An acidic protein surface with a few exposed hydrocarbon-rich side chains poses a double problem: a binder must cover the nonpolar groups while compensating nearby carboxylates for any water they lose. Here that surface is a largely helical face of acyl carrier protein from Bacillota, and the binder is a nanobody. All structures and binding effects are computed, not measured.

Target sequence: MTTFERVKNIIVDSLSCDADQVTLEANLKEDLDADSLEAVELIMAIEDEFGIEIPDEVSTTISTVQQIVDYIDQNA

Starting nanobody: QVQLVESGGGLVQAGGSLRLSCAASGLTFPPNLMGWFRQAPGKEREFVAAISIGGSTRYADSVKGRFTISRDNSKNTQYLQMNSLKPEDTAVYYCAAGQRTPDPSGLYVVYWGQGTQVTVSS

Co-folded model of the target and the binder:
């Protein structure tokens, strides 16, 4: 599975959103209606799935699915 | 019906400590994630700390090393130990809990408390 496909599965599970809504361009809060706690849960789930650490400084700058995928591809 | 009740807030001198508690009632299963956010006047609510059901933790950079989050799953209660408090920590602290429903819909629901005031004087 691609990085995007793996991330998409986590987002659908974490945010209770339709899979069709999860595009690379989707904004977590504005397009996918992520609550602030859900965003934290998603970050922690990403860390566990990919065996990486996402610093708080980085996680606060992430707003789109593409940014998550790019971070993973650069750090996993 | 689920309720989260914060306690332990108050006035403390800089360098002091406080311990916040948040009890969740009305849950049949432990929350998947519990955490704390805070909001100072005129600012947006910001993340403070979170702890998963498995015990993994995450902290905001501004509190790392000074605050410790913990949870007691048997009581559905989380705690935030706040040490070396600074005036910049002054805010209303909100507890939150997230839980996936056990039915086939699998909805993730987030619950929020009403907040407890923490004031750190210099």
């Amino acid at each position: 599975m691609t990085t995007f496909e793996r991330v998409k599965n986590i987002i659908v599970d974490s945010l209770s959103c339709d899979a069709d809504q999860v595009t690379l361009e989707a904004n977590l809060k504005e397009d996918l209606d992520a609550d602030s706690l859900e965003a934290v849960e998603l970050i922690m789930a990403i860390e566990d799935e990919f065996g990486i650490e996402i610093p708080d400084e980085v996680s606060t700058t992430i707003s789109t699915v593409q940014q998550i995928v790019d971070y993973i591809d650069q750090n996993a | 019906q689920v309720q989260l009740v914060e306690s332990g807030g108050g006035l403390v001198q800089a360098g002091g400590s406080l311990r916040l508690s948040c009890a969740a009632s009305g849950l049949t299963f432990p929350p998947n994630l519990m955490g704390w956010f805070r909001q100072a006047p005129g600012k947006e609510r910001e993340f403070v700390a979170a702890i998963s059901i498995g015990g993994s933790t995450r902290y905001a950079d501004s509190v790392k090393g000074r605050f410790t989050i913990s949870r007691d799953n048997s009581k559905n209660t989380q705690y935030l130990q706040m040490n070396s408090l600074k005036p910049e920590d002054t805010a209303v602290y909100y507890c939150a809990a997230g839980q996936r429903t056990p039915d086939p819909s699998g909805l993730y629901v987030v619950y929020w408390g009403q907040g407890t005031q923490v004031t750190v004087s210099s």

Numbering is sequential along each chain and follows no antibody scheme. At the start, binder L33, F37, F47, A96 and V110 cover the region around target L37, V40 and M44, while binder R58 pairs with target E47. Each candidate makes swaps in the template, the best nanobody so far.

## Candidate 1

In L33→Y + R100→D + Y108→F, the original leucine touches target L37, V40, E41 and M44, the arginine hydrogen-bonds to the target D13 backbone, and the tyrosine meets target S16, E38 and E41. The candidate is predicted to bind more weakly. The nanobody docks differently, with Y33 on target D35 and L37, D100 at the target S36 backbone, and F108 around target K29 and A34. No single swap can be blamed.

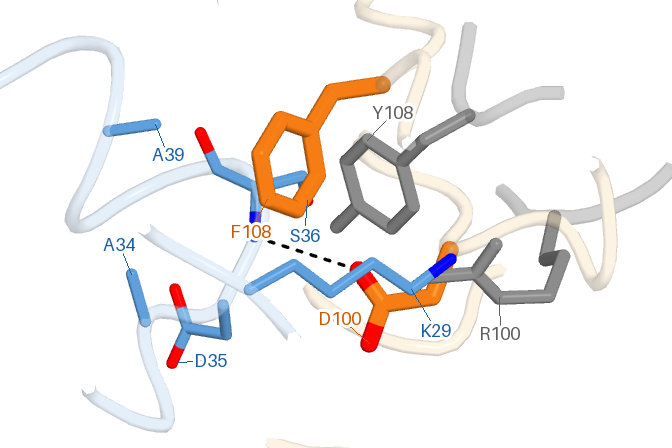
Y108→F + R100→D near target K29, D35 and S36 (blue), with old side chains gray, new ones orange, and the old binder laid onto the new pose. Here and below, any dashes link polar atoms that lie close in one sampled model; some don't hold up in repeat predictions, and the text doesn't count them.

## Candidate 2

L33→F + S56→L + A97→P alters the same leucine and two residues that graze target M44 and L37, respectively. The set is predicted to destabilize the complex greatly. No reliable binding geometry emerges, perhaps because the ring crowds the interface or proline distorts the base of CDR3.

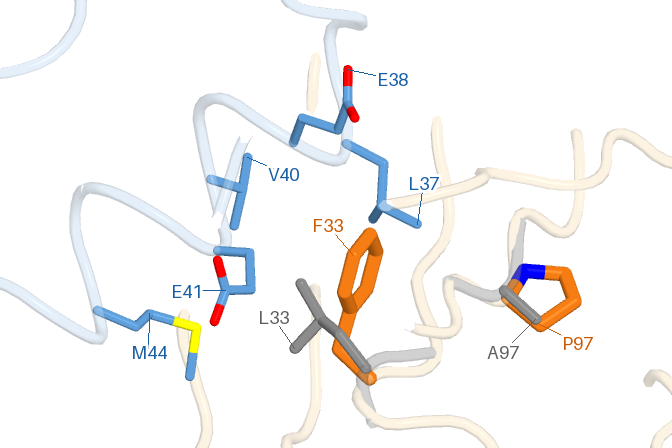
L33→F + A97→P, laid onto the earlier pose, near target L37, E41 and M44.

## Candidate 3

L33→I + G98→L + V110→P replaces that leucine, a glycine at the fringe of target L37, and a valine resting on target D35, L37 and E38. The combination is predicted to be tolerated, without gain, and is not kept. Binder L98 now covers target L37, E38 and E41, while I33 retains only target E41 and M44, and P110 only target D35. Gains and losses may cancel.

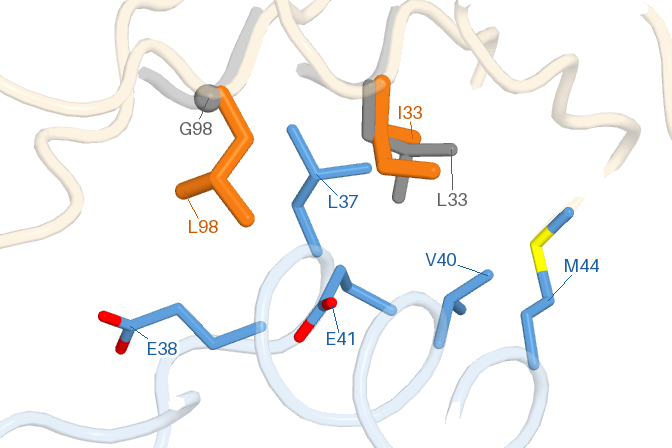
L33→I + G98→L beside target L37, E38, E41 and M44.

## Candidate 4

A96→F enlarges a CDR3 alanine that sits against target L37. The swap is computed to be highly unfavorable. The nanobody cannot be placed with confidence, suggesting that space sufficient for a methyl group cannot hold a ring.

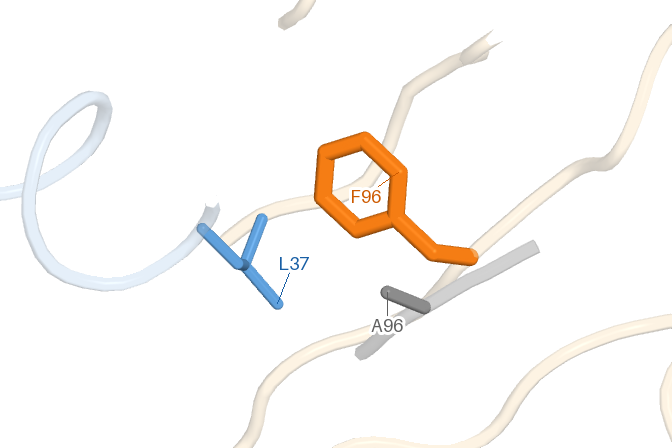
A96→F beside target L37.

## Candidate 5

L107→Y changes a CDR3 leucine that only brushes target S16. Predicted binding is essentially unchanged, and the template stays. The tyrosine lies more fully against that serine, but this loop contact apparently adds little.

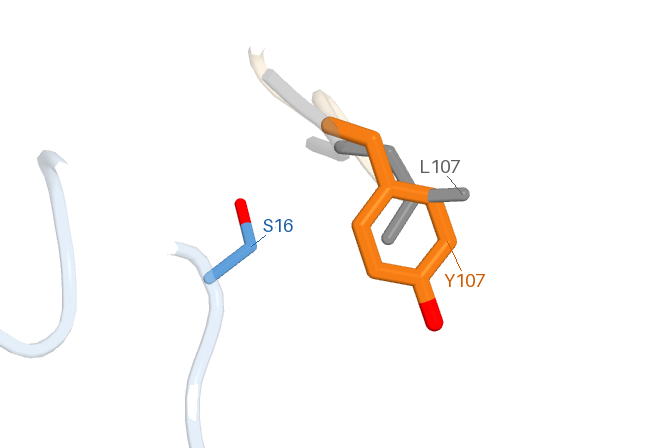
L107→Y beside target S16.

## Candidate 6

R58→S + R100→G + V110→A shortens three side chains. Binder R58 lies on target M44, forms a salt bridge with E47, and hydrogen-bonds to S59 and the I54 backbone; the other two reach target D13 and the L37 region. The candidate is far inferior by the score and has no dependable pose. Losing the R58 network is a plausible cause, though that swap is not isolated.

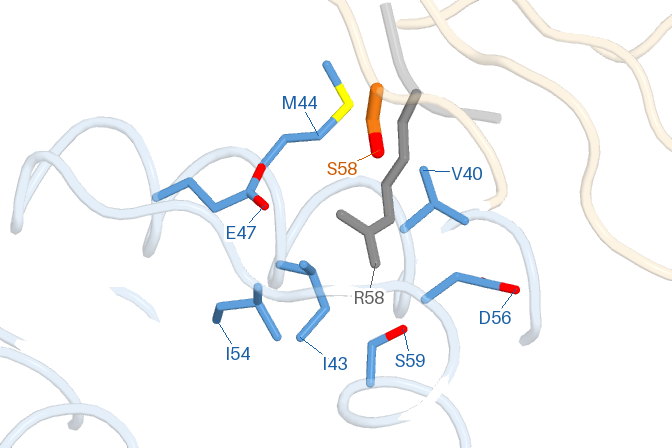
R58→S among target M44, E47, I54 and S59.

## Candidate 7

S56→R + R100→D + V109→Q affects a serine skimming target M44, the arginine bonded to target D13, and a valine with no stable partner. Binding is predicted to be much weaker, and no clear arrangement forms. An aspartate near target D13 could be repelled, although the other swaps may contribute.

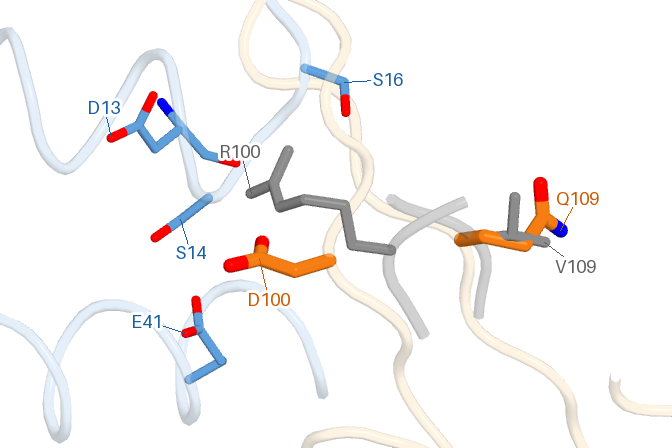
R100→D + V109→Q, laid onto the earlier pose, near target D13, S14, S16 and E41.

## Candidate 8

L33→W acts alone on the CDR1 leucine spanning target L37, V40, E41 and M44. It is predicted to be severely damaging. No convincing complex results, probably because the indole is too bulky to fit against the helix.

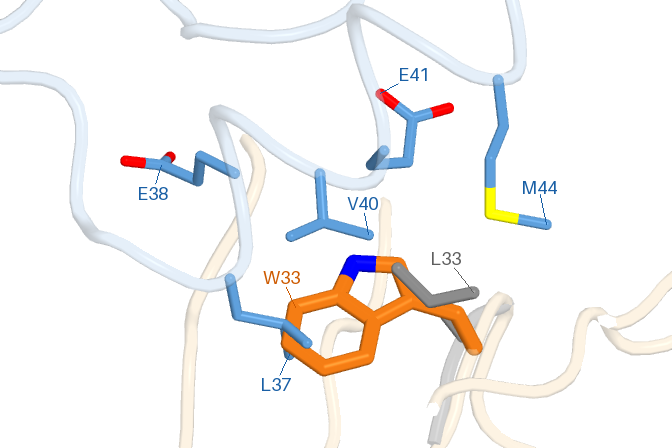
L33→W, laid onto the earlier pose, against target L37, V40, E41 and M44.

## Candidate 9

L33→Y isolates one swap of candidate 1, at the leucine facing that same helix. It is predicted to destabilize the complex sharply, leaving the docking uncertain. Every candidate with an aromatic residue here fares poorly, which points to a limit on size or shape.

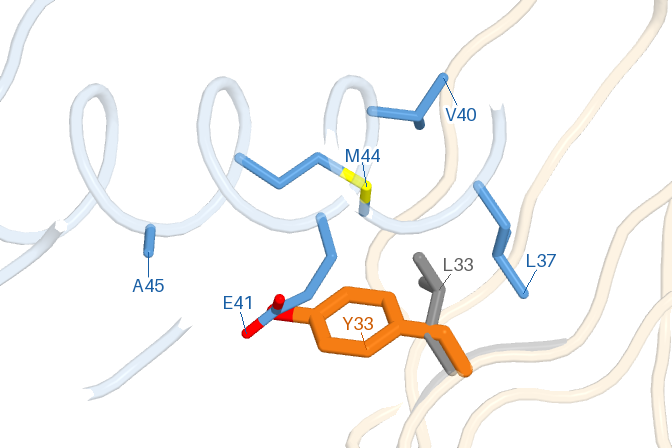
L33→Y against target L37, V40, E41 and M44.

## Candidate 10

G98→K adds a side chain where the CDR3 glycine scarcely reaches target L37. The candidate is predicted to bind much more tightly and becomes the template. The lysine forms salt bridges with target E38 and E41 and a hydrogen bond to the target S14 backbone. Meanwhile, binder R100 loses its bond to target D13, and binder Y108 leaves target E38. Charge pairing likely explains the gain, since leucine reaches the same glutamates in candidate 3 without net benefit, albeit alongside other swaps.

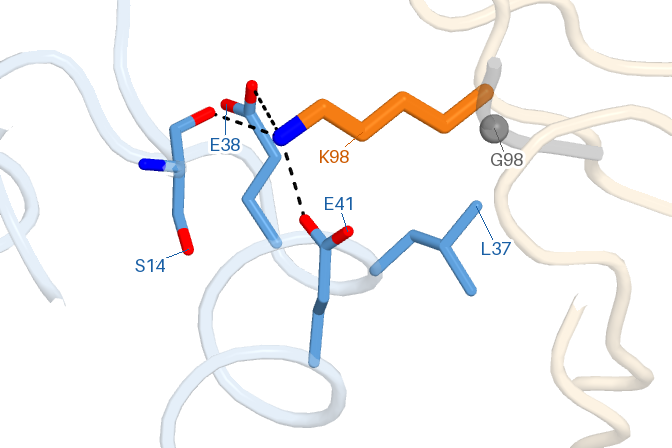
G98→K among target S14, L37, E38 and E41.

## Candidate 11

L33→V + M34→W + Y108→N is made with K98 in place. Here the leucine touches target L37, E41 and M44, the methionine has no lasting contact, and the tyrosine rests on target S14. The result is superior by the score, and all three swaps enter the template. Binder V33 keeps target L37 and E41, W34 grazes target L37, and N108 hydrogen-bonds to target S16 and the S14 backbone. A compact amide may suit these serines, but the credit cannot be divided.

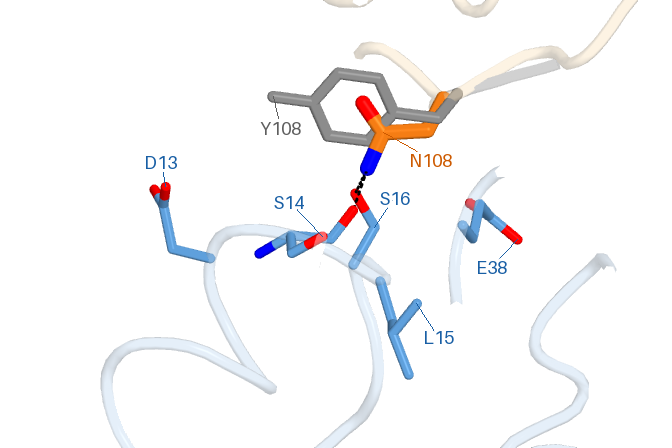
Y108→N near target S14, L15 and S16.

## Candidate 12

V33→E puts a carboxylate in place of the valine touching target L37 and E41. The swap is computed to be strongly unfavorable, with no trustworthy pose. Glutamate is probably a poor neighbor for both a leucine and another acid.

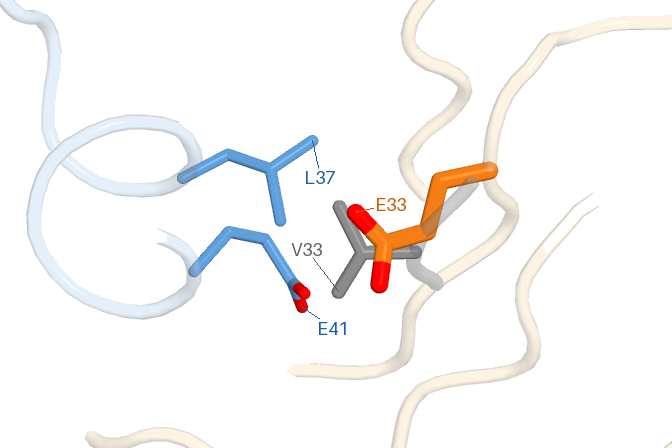
V33→E beside target L37 and E41.

## Candidate 13

W34→I + S52→F + Y59→N changes residues in marginal contact with target L37, M44 and D56, respectively. The set is predicted to be very damaging. Binder F52 settles on target E41 and M44, binder I34 and N59 have no steady partners, and binder R58 loses contact with target I43. These modest shifts do not readily explain so large a loss.

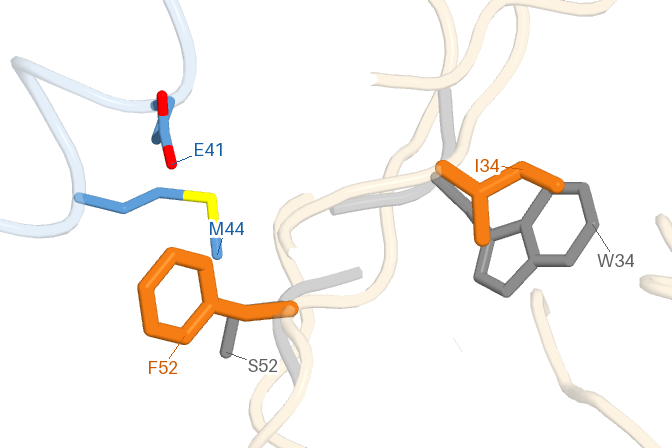
S52→F + W34→I with target E41 and M44.

## Candidate 14

S52→T + S56→T + A96→L enlarges two serines lightly touching target M44 (the second also D48) and an alanine now just reaching target L37. The candidate is predicted to bind far more weakly, and its placement is unresolved. Crowding at binder position 96 would agree with candidate 4, but the threonines may also matter.

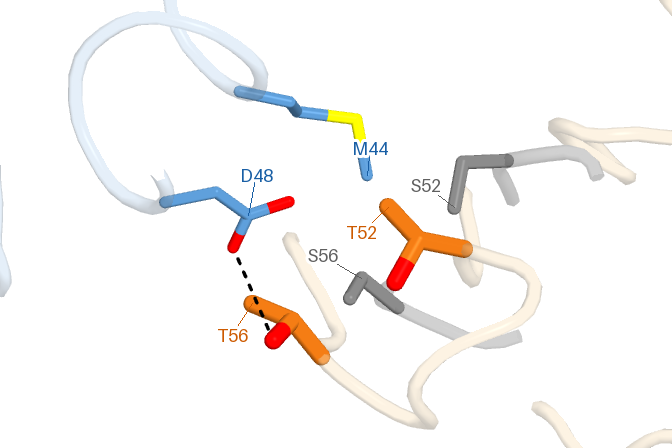
S52→T + S56→T near target M44 and D48.

## Candidate 15

V110→N exchanges the valine lying on target D35, L37 and E38 for an amide. The swap is predicted to destabilize the complex. Asparagine hydrogen-bonds to target D35 and E38 but gives up L37, and binder W112 no longer lies against target D35. The new bonds apparently do not repay the lost packing.

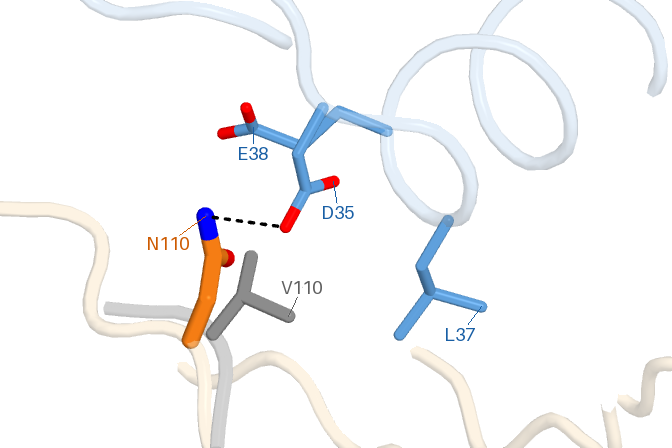
V110→N beside target D35, L37 and E38.

## Candidate 16

S56→L replaces the CDR2 serine bordering target M44 and D48. It is predicted to be tolerated but neutral, and is not adopted. Leucine leans on target D48, a charged partner that probably offers little hydrophobic reward. This hints that the loss in candidate 2 comes from its other swaps.

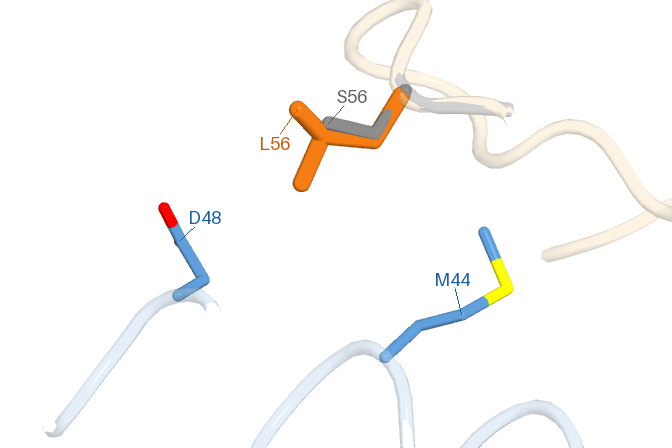
S56→L near target M44 and D48.

## Candidate 17

K98→D + R100→D + N108→F alters the lysine paired with target E38 and E41, the arginine now salt-bridged to target D13, and the asparagine bonded to target S14 and S16. The combination is computed to be highly unfavorable. The nanobody shifts, placing D98 at target S36, D100 in a salt bridge with target K29, and F108 around target L28 and A34. The reversed charges plausibly drive CDR3 off the acidic patch.

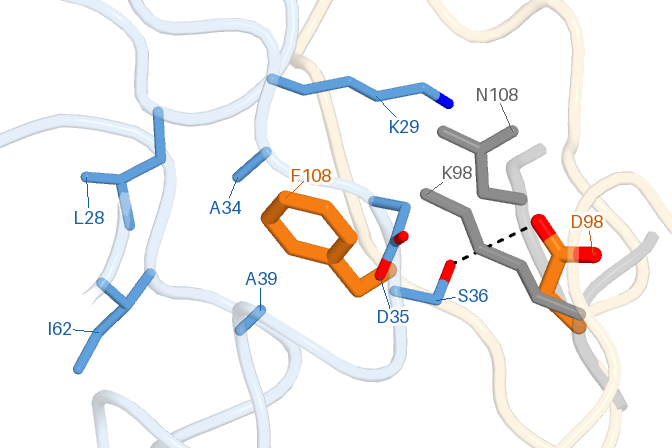
K98→D + N108→F near target L28, K29, A34 and S36, with the old binder laid onto the new pose.

## The resulting design

The best design is candidate 11, carrying L33→V + M34→W + G98→K + Y108→N. It is predicted to bind much more tightly than the start, with a confidently modelled interface.

Final sequence: QVQLVESGGGLVQAGGSLRLSCAASGLTFPPNVWGWFRQAPGKEREFVAAISIGGSTRYADSVKGRFTISRDNSKNTQYLQMNSLKPEDTAVYYCAAKQRTPDPSGLNVVYWGQGTQVTVSS

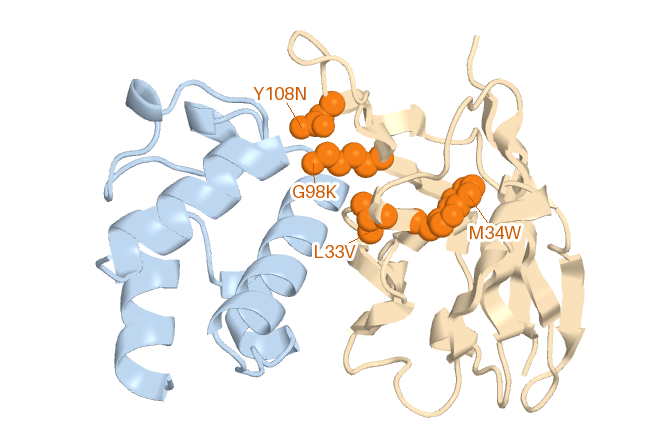
The final complex, with the target pale blue, the binder pale orange, and side chains that differ from the start as orange spheres.

The predictions favor a closely fitted nonpolar center flanked by positive charge. The clearest gain is lysine at binder position 98, bridging target E38 and E41. Binder R58 and R100 add salt bridges to target E47 and D13, and the small polar N108 bonds to target S14 and S16, though none of these three is tested alone. In the center, compact aliphatic residues at binder positions 33 and 110 cover target L37. Framework F37, F47 and W112, never varied, meet target L37, V40 and D35, respectively.

Binder positions 56 and 107 accept a larger residue without predicted benefit. The predictions disfavor aromatic or acidic residues at 33, bulk at 96, trading the valine at 110 for an amide, and combinations that put acids at 98 or 100.